Side-chain changes in an antibody Fv modelled against an archaeal Clan AA aspartic protease

The target is a Clan AA aspartic protease from Archaea, possibly a single domain of it: MKGFFRLGSPIIELKIEGRKVEALLDTGFNGHILLPNSIIQELGLDQIGISDYVTASGDNSFTKVYAGKILFLEEEIEVPILSTDADFALAGMELFDSCKIMIERKKEIVEVVKSR

The starting Fv, numbered sequentially along each chain, is: VH: EVQLQQSGPELVQPGASVKISCKTSGYNFGYGRIHWVKQSHGKSLEWIGGIKPRYDEASYKQSFKDKATLTVDKSSSTAYMELNSLTSEDSAVYYCATRQYRYWGQGTLVTVSA VL: DILLTQSPAILSVSPGERVSFSCRASQSILIALHWFQQRINGSPRLLIEYANELQSGIPSRFSGSGSGTDFTLTINSVESEDIADYYCQQALSIPSTFGSGTKLEIK

Predicted structure:
């Protein structure tokens, strides 16, 4: 699969339950997909979990976890999808577990292939 | 505007079957799950099952597995629920809902006469 | 299956009063509790998602709180249009389950 650069950041296009979604390729994100809540609501994704954490203000905060089928490298797979209040999506390292990622910043090249 | 329009009331005899329709508009029919919910005589709501139209994938509450069959017609953006072998216990209002229960049909009254 | 127990069965209040609805889950569902309103002859209407997230178009007099097993829906100042049945729901565990409901009456 080929991605592209936008404003200096590597982007890939995902198809999530038939919807095209542009996601930032984020090697610092250790999940599969982080998706804006507006897109999760549009797609009506099923909830499958909640995790909790404490914010800097000392309040409990919760990350909602949903299930979504994606078309990734010509395979349909079901993955956990985390929600965010941000307006952009992330693709993280769990999605790329068996992949080679090539990023050439100067040439604006982003490629993802299976490692085998 | 998302809308779910259900078929009209049914008066049926014990042992018969009924097929309730839920016609959707105003959103992508391939997105999400359509849920079916039973409400007996103004009582609590009971989840029957749900279907993902994009994948033609249905799931059921165990107690409804042999009672209800969920199907879709993608060309008409319509979901269906068939209830078989009707008894007086099946007399209820039946709802369809979608987009994580944000939109509901108007309900279909099923009355199984003695 | 996760059992949701609502109490009381009936709340009878005067206009302008504060009212609270209780929902208790048989096991922890963290914040995965949702609240619905159903007026007479009407369909259910989602009020609050995930314990405290007020849905678009719902008046700000409605609020929700709680986590784990104990949850509360509150109407700060009841209006006549709030006459309805109120249900809690969890959709985290299959099958999805609803509480038995609380009927709100205005004196």

All structures and effects on binding described here come from computation, and none has been measured by experiment.

The first variant changes I to L at light-chain position 31 (CDR-L1) and Y to H at light-chain position 50 (CDR-L2). I31 rests against target I50 and F62, while Y50 lies against target Q47, I50 and K64 and hydrogen-bonds to Y66. Predicted binding with the pair holds about level, and the starting design remains the incumbent. L31 keeps only target I50. H50 stays against K64 and hydrogen-bonds to Q47, which loses its bond to light-chain H34. Histidine may preserve enough of tyrosine's flat, polar character, although the two effects cannot be separated.

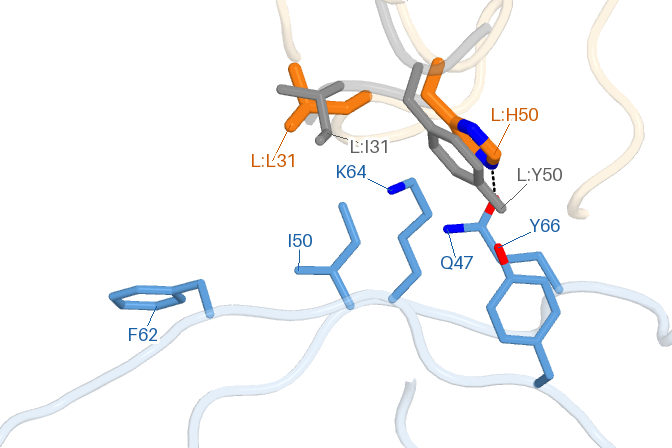
Light-chain Y to H at position 50 and I to L at position 31 beside target Q47, I50, F62, K64 and Y66, with old side chains gray, new ones orange and target residues blue. Each close-up shows one of several predicted models, with close polar atoms joined by dashes; only those that persist from model to model count as bonds in the text.

The next change is A to L at light-chain position 91 (CDR-L3), where the alanine only grazes target Q47. With leucine, the binder is predicted to hold the target far less firmly. No reliable bound arrangement emerges, so new contacts cannot be described. The branched side chain may be too large for the space beside Q47.

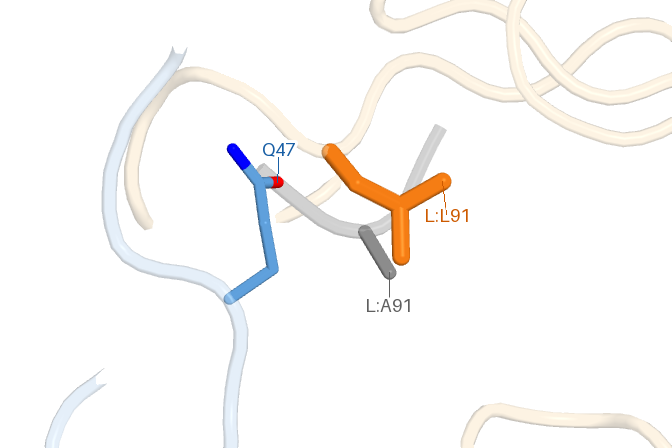
Light-chain A to L at position 91, with target Q47.

Heavy-chain R54 (CDR-H2) lies against target E17, and the change is R to K at position 54. Introducing lysine decreases predicted affinity. K54 hydrogen-bonds to the backbone of E17, and heavy-chain Y55 also gains a bond to E17. However, Y55 leaves target E76, heavy-chain Q100 leaves G44, and light-chain H34 loses its bond to Q47. Since the charge is conserved, arginine's broad, flat tip probably supplies something that lysine lacks.

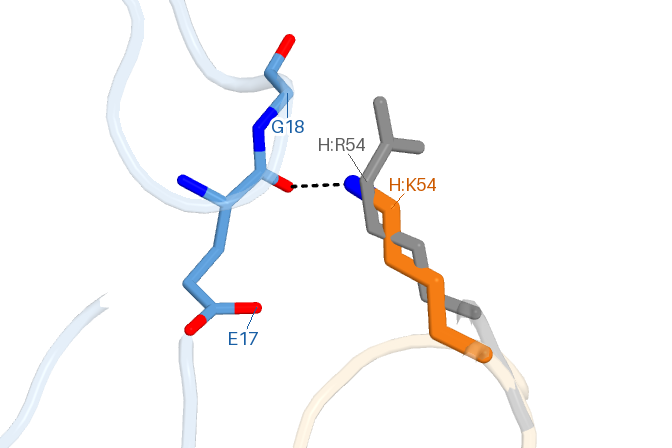
Heavy-chain R to K at position 54, with target E17 and G18.

Two light-chain changes follow together, A to G at position 32 (CDR-L1) and S to T at position 96 (CDR-L3). A32 touches target I50, and S96 has no lasting contact. Placed in the incumbent, the pair shifts predicted binding favorably, and this variant becomes the incumbent. Neither new residue touches the target consistently, so the contacts do not explain the gain. The loops may settle differently, but neither change can be credited alone.

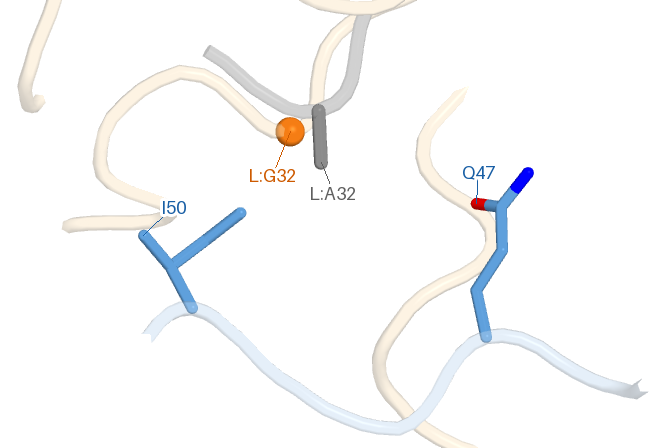
Light-chain A to G at position 32, with target Q47 and I50.

The change G to L at heavy-chain position 32 (CDR-H1) concerns a glycine whose backbone hydrogen-bonds to that of target L43, at the end of a helix. The variant shows greatly reduced predicted binding, and the complex cannot be modelled with confidence. A bond between backbones requires close approach, which a leucine side chain plausibly obstructs.

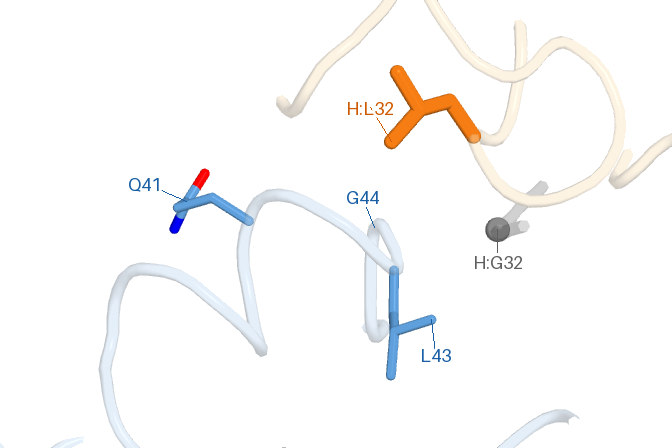
Heavy-chain G to L at position 32, with target Q41, L43 and G44.

Another variant combines Y to D at heavy-chain position 31 (CDR-H1) with Q to G at heavy-chain position 100 (CDR-H3). Y31 covers target R19, E42 and L43, while Q100 touches G44 and hydrogen-bonds to the backbone of L45. Predicted binding with these changes worsens sharply, and no dependable complex is obtained. Aspartate would replace a broad ring with a negative charge near E42, and glycine removes the glutamine side chain altogether. Either could be responsible.

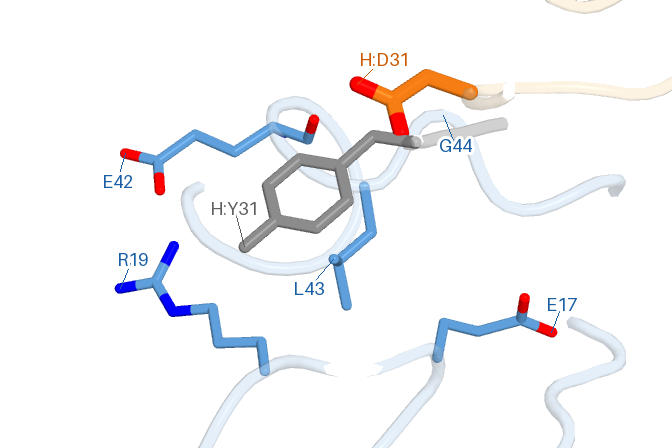
Heavy-chain Y to D at position 31, with target E17, R19, E42, L43 and G44.

Light-chain Y50, which spans target Q47, I50, K64 and Y66, is next changed alone, as Y to D at position 50. With aspartate, the modelled binder holds the target less firmly. D50 forms a salt bridge with K64 but reaches none of the other three residues, and the bond from light-chain H34 to Q47 disappears. One charge pair apparently cannot replace the coverage of a ring.

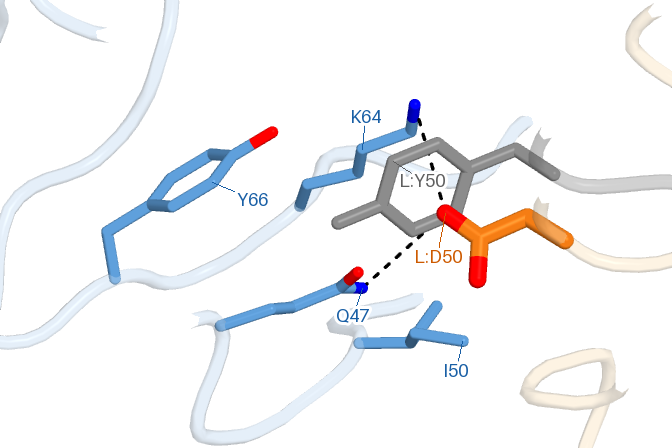
Light-chain Y to D at position 50, with target Q47, I50, K64 and Y66.

The following variant carries L to I at light-chain position 30 (CDR-L1) and L to F at light-chain position 92 (CDR-L3). In the incumbent these leucines meet target I50 and G49, respectively, on one strand. Introducing both changes lowers the expected affinity. I30 still touches target I50, but F92 makes no persistent contact, and heavy-chain R99 loses its bond to the backbone of E42. The rigid ring may fit the strand poorly, though a cost from isoleucine is not excluded.

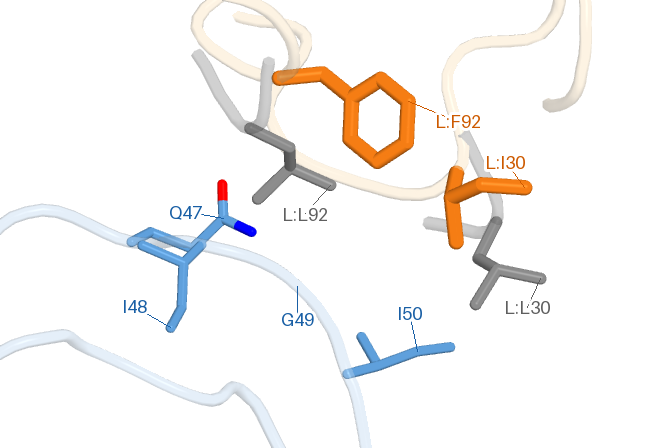
Light-chain L to F at position 92 and L to I at position 30, with target Q47, I48, G49 and I50.

Light-chain E53 (CDR-L2) forms a salt bridge with target K64, and the change is E to K at position 53. In the incumbent, this shifts predicted binding very unfavorably, leaving the placement of the binder uncertain. The likely cause is that reversing the charge both removes the bridge and sets two lysines against each other.

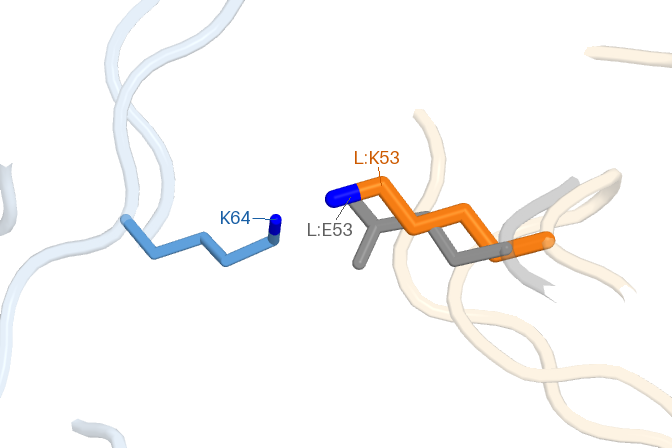
Light-chain E to K at position 53, with target K64.

The change R to M at heavy-chain position 102 (CDR-H3) is then paired with I to L at light-chain position 31. R102 lies against target Q41, and I31 against target I50. The variant shows reduced binding in the prediction. M102 has no stable contact, and L31 touches F62 instead of I50. Heavy-chain Q100 gains contact with L45, while heavy-chain R99 loses its bond to the backbone of E42. Because L31 was tolerated in the first variant, suspicion falls on losing arginine's polar tip near Q41, but the backgrounds differ and neither change is isolated.

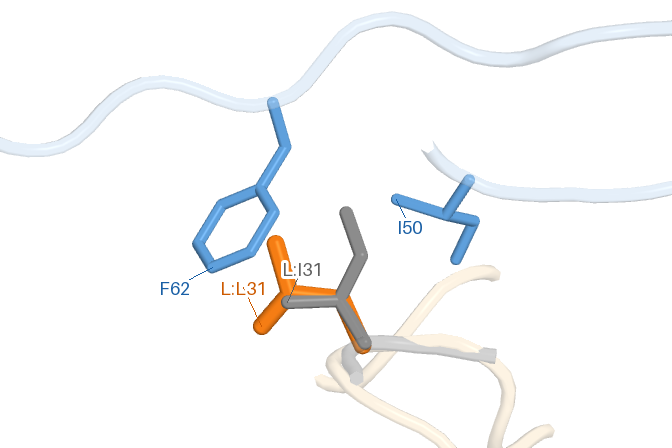
Light-chain I to L at position 31, with target I50 and F62.

The change Y to I at light-chain position 50 again replaces the ring that meets target Q47, I50, K64 and Y66. Computed binding with isoleucine worsens greatly. The new side chain touches only K64, and light-chain H34 again loses Q47. Tyrosine and histidine both offer a ring and a polar group, aspartate only a polar group, and isoleucine neither. The outcomes suggest that both features matter, bearing in mind that histidine came with a second change.

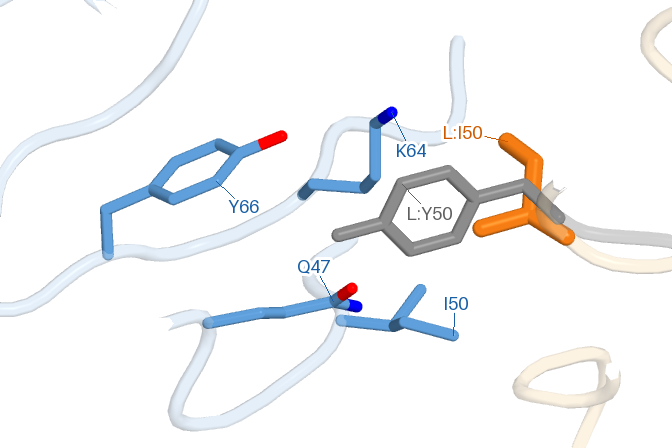
Light-chain Y to I at position 50, with target Q47, I50, K64 and Y66.

The next variant joins G to I at heavy-chain position 32 with L to Q at light-chain position 92. The glycine makes the backbone bond to target L43, and the leucine rests on G49. With both changes, the binder is expected to hold the target much less firmly, and no trustworthy bound structure results. Given the earlier leucine result at heavy-chain position 32, crowding there could suffice, so little can be concluded about Q92.

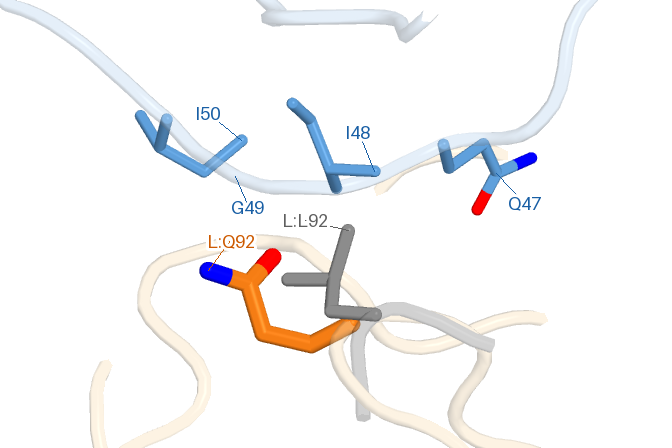
Light-chain L to Q at position 92, with the variant laid onto the earlier design's pose beside target Q47, I48, G49 and I50.

Two heavy-chain changes come next, Y to R at position 55 (CDR-H2) and Q to E at position 100. Y55 lies across target E17, K69 and E76, and Q100 bonds to the backbone of L45. Introducing them greatly decreases predicted affinity, with no convincing placement on the target. Arginine might complement the two glutamates, but it gives up the ring and brings positive charge near K69. Glutamate lacks glutamine's side-chain hydrogen-bond donor and would sit near target D46. The share of each is unknown.

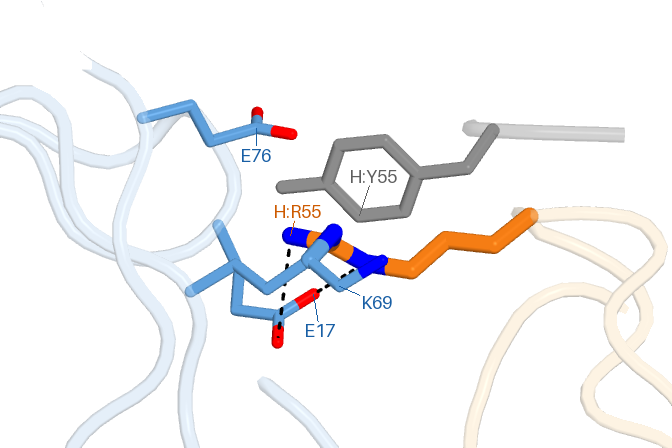
Heavy-chain Y to R at position 55, with target E17, K69 and E76.

The change R to K at heavy-chain position 54 recurs, now alongside light-chain G32 and T96. Here R54 rests on target E17 and lies near the like charge of K15. Placed in this incumbent, lysine shifts modelled binding unfavorably. As before, K54 bonds to the backbone of E17, heavy-chain Y55 gains a bond to E17, and light-chain H34 loses Q47. The repetition supports a preference for arginine's shape and shows that new hydrogen bonds need not yield a net gain.

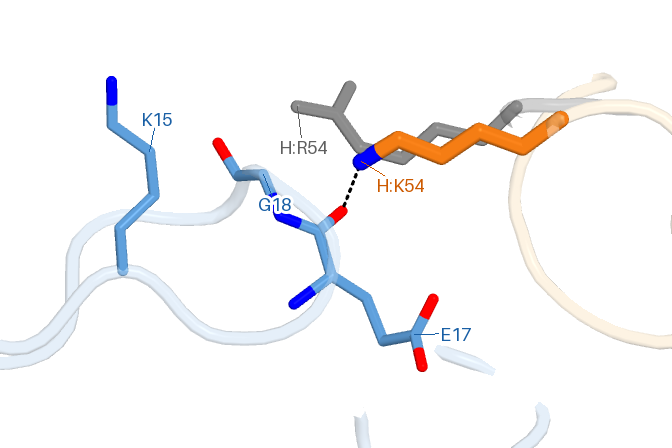
Heavy-chain R to K at position 54, with target K15, E17 and G18.

The change S to G at light-chain position 93 (CDR-L3) concerns a serine with no regular target contact. The variant shows improved predicted binding and becomes the incumbent. G93 forms a backbone-to-backbone hydrogen bond with target Q47. Glycine can adopt conformations that are costly for other residues, which probably lets the loop turn its backbone toward the target.

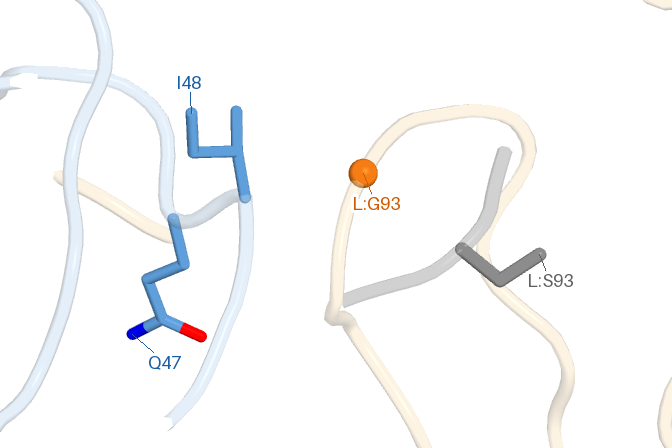
Light-chain S to G at position 93, with target Q47 and I48.

A further variant has Y to K at heavy-chain position 55 and I to W at light-chain position 31. Y55 covers target E17, K69 and E76, and I31 meets target I50 and F62. Predicted binding with this pair worsens severely, and the model settles on no credible complex. Lysine, like arginine before it, trades the ring for a positive charge near K69, while tryptophan may overfill a site that accommodates isoleucine. Either or both could account for the loss.

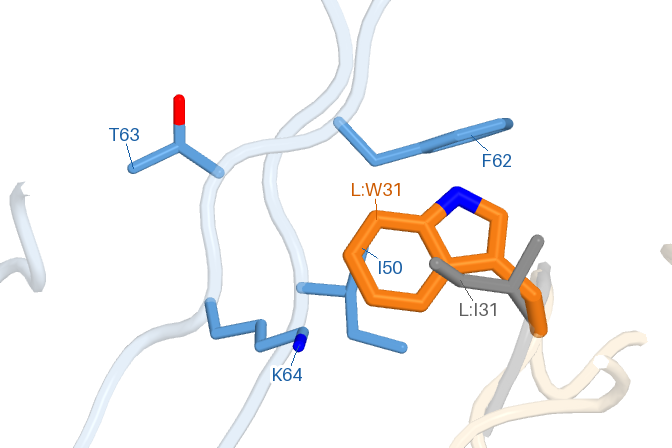
Light-chain I to W at position 31, with the variant laid onto the earlier design's pose beside target I50, F62, T63 and K64.

The best design overall carries three light-chain changes: A to G at position 32, S to G at position 93 and S to T at position 96. Its interface is modelled with confidence, and its predicted binding is far better than that of the starting design.

Its sequence is: VH: EVQLQQSGPELVQPGASVKISCKTSGYNFGYGRIHWVKQSHGKSLEWIGGIKPRYDEASYKQSFKDKATLTVDKSSSTAYMELNSLTSEDSAVYYCATRQYRYWGQGTLVTVSA VL: DILLTQSPAILSVSPGERVSFSCRASQSILIGLHWFQQRINGSPRLLIEYANELQSGIPSRFSGSGSGTDFTLTINSVESEDIADYYCQQALGIPTTFGSGTKLEIK

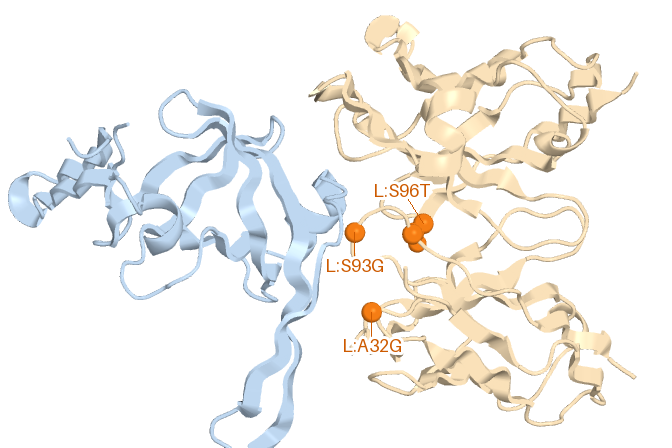
The whole final complex, with the target pale blue, the binder pale orange and side chains that differ from the start as orange spheres.

The predictions favor a binder that closely follows the target from Q41 to I50. Glycines at heavy-chain position 32 and light-chain position 93 make backbone bonds to L43 and Q47, and alanine is preferred to leucine at light-chain position 91. Light-chain G32 and T96 are supported only as a pair. Target Q47 also takes hydrogen bonds from light-chain H34, E49 and Y50, and that last position favors a ring with a polar group. Medium-sized aliphatic residues at light-chain positions 30, 31 and 92 cover target G49, I50 and F62.

On the heavy chain, the favored design keeps tyrosines at positions 31 and 55 and polar Q100 and R102, though these were changed only in pairs, and it prefers arginine to lysine at position 54. Light-chain position 53 favors an acid opposite target K64. Heavy-chain R33, K52 and E57 form salt bridges with target D46, E17 and K69, and R99 bonds to the backbone of Q41 and E42, but these four were never varied. The predictions weigh against adding bulk where the backbones approach, reversing the charge facing K64, and exchanging an interface tyrosine for a charged or purely aliphatic side chain.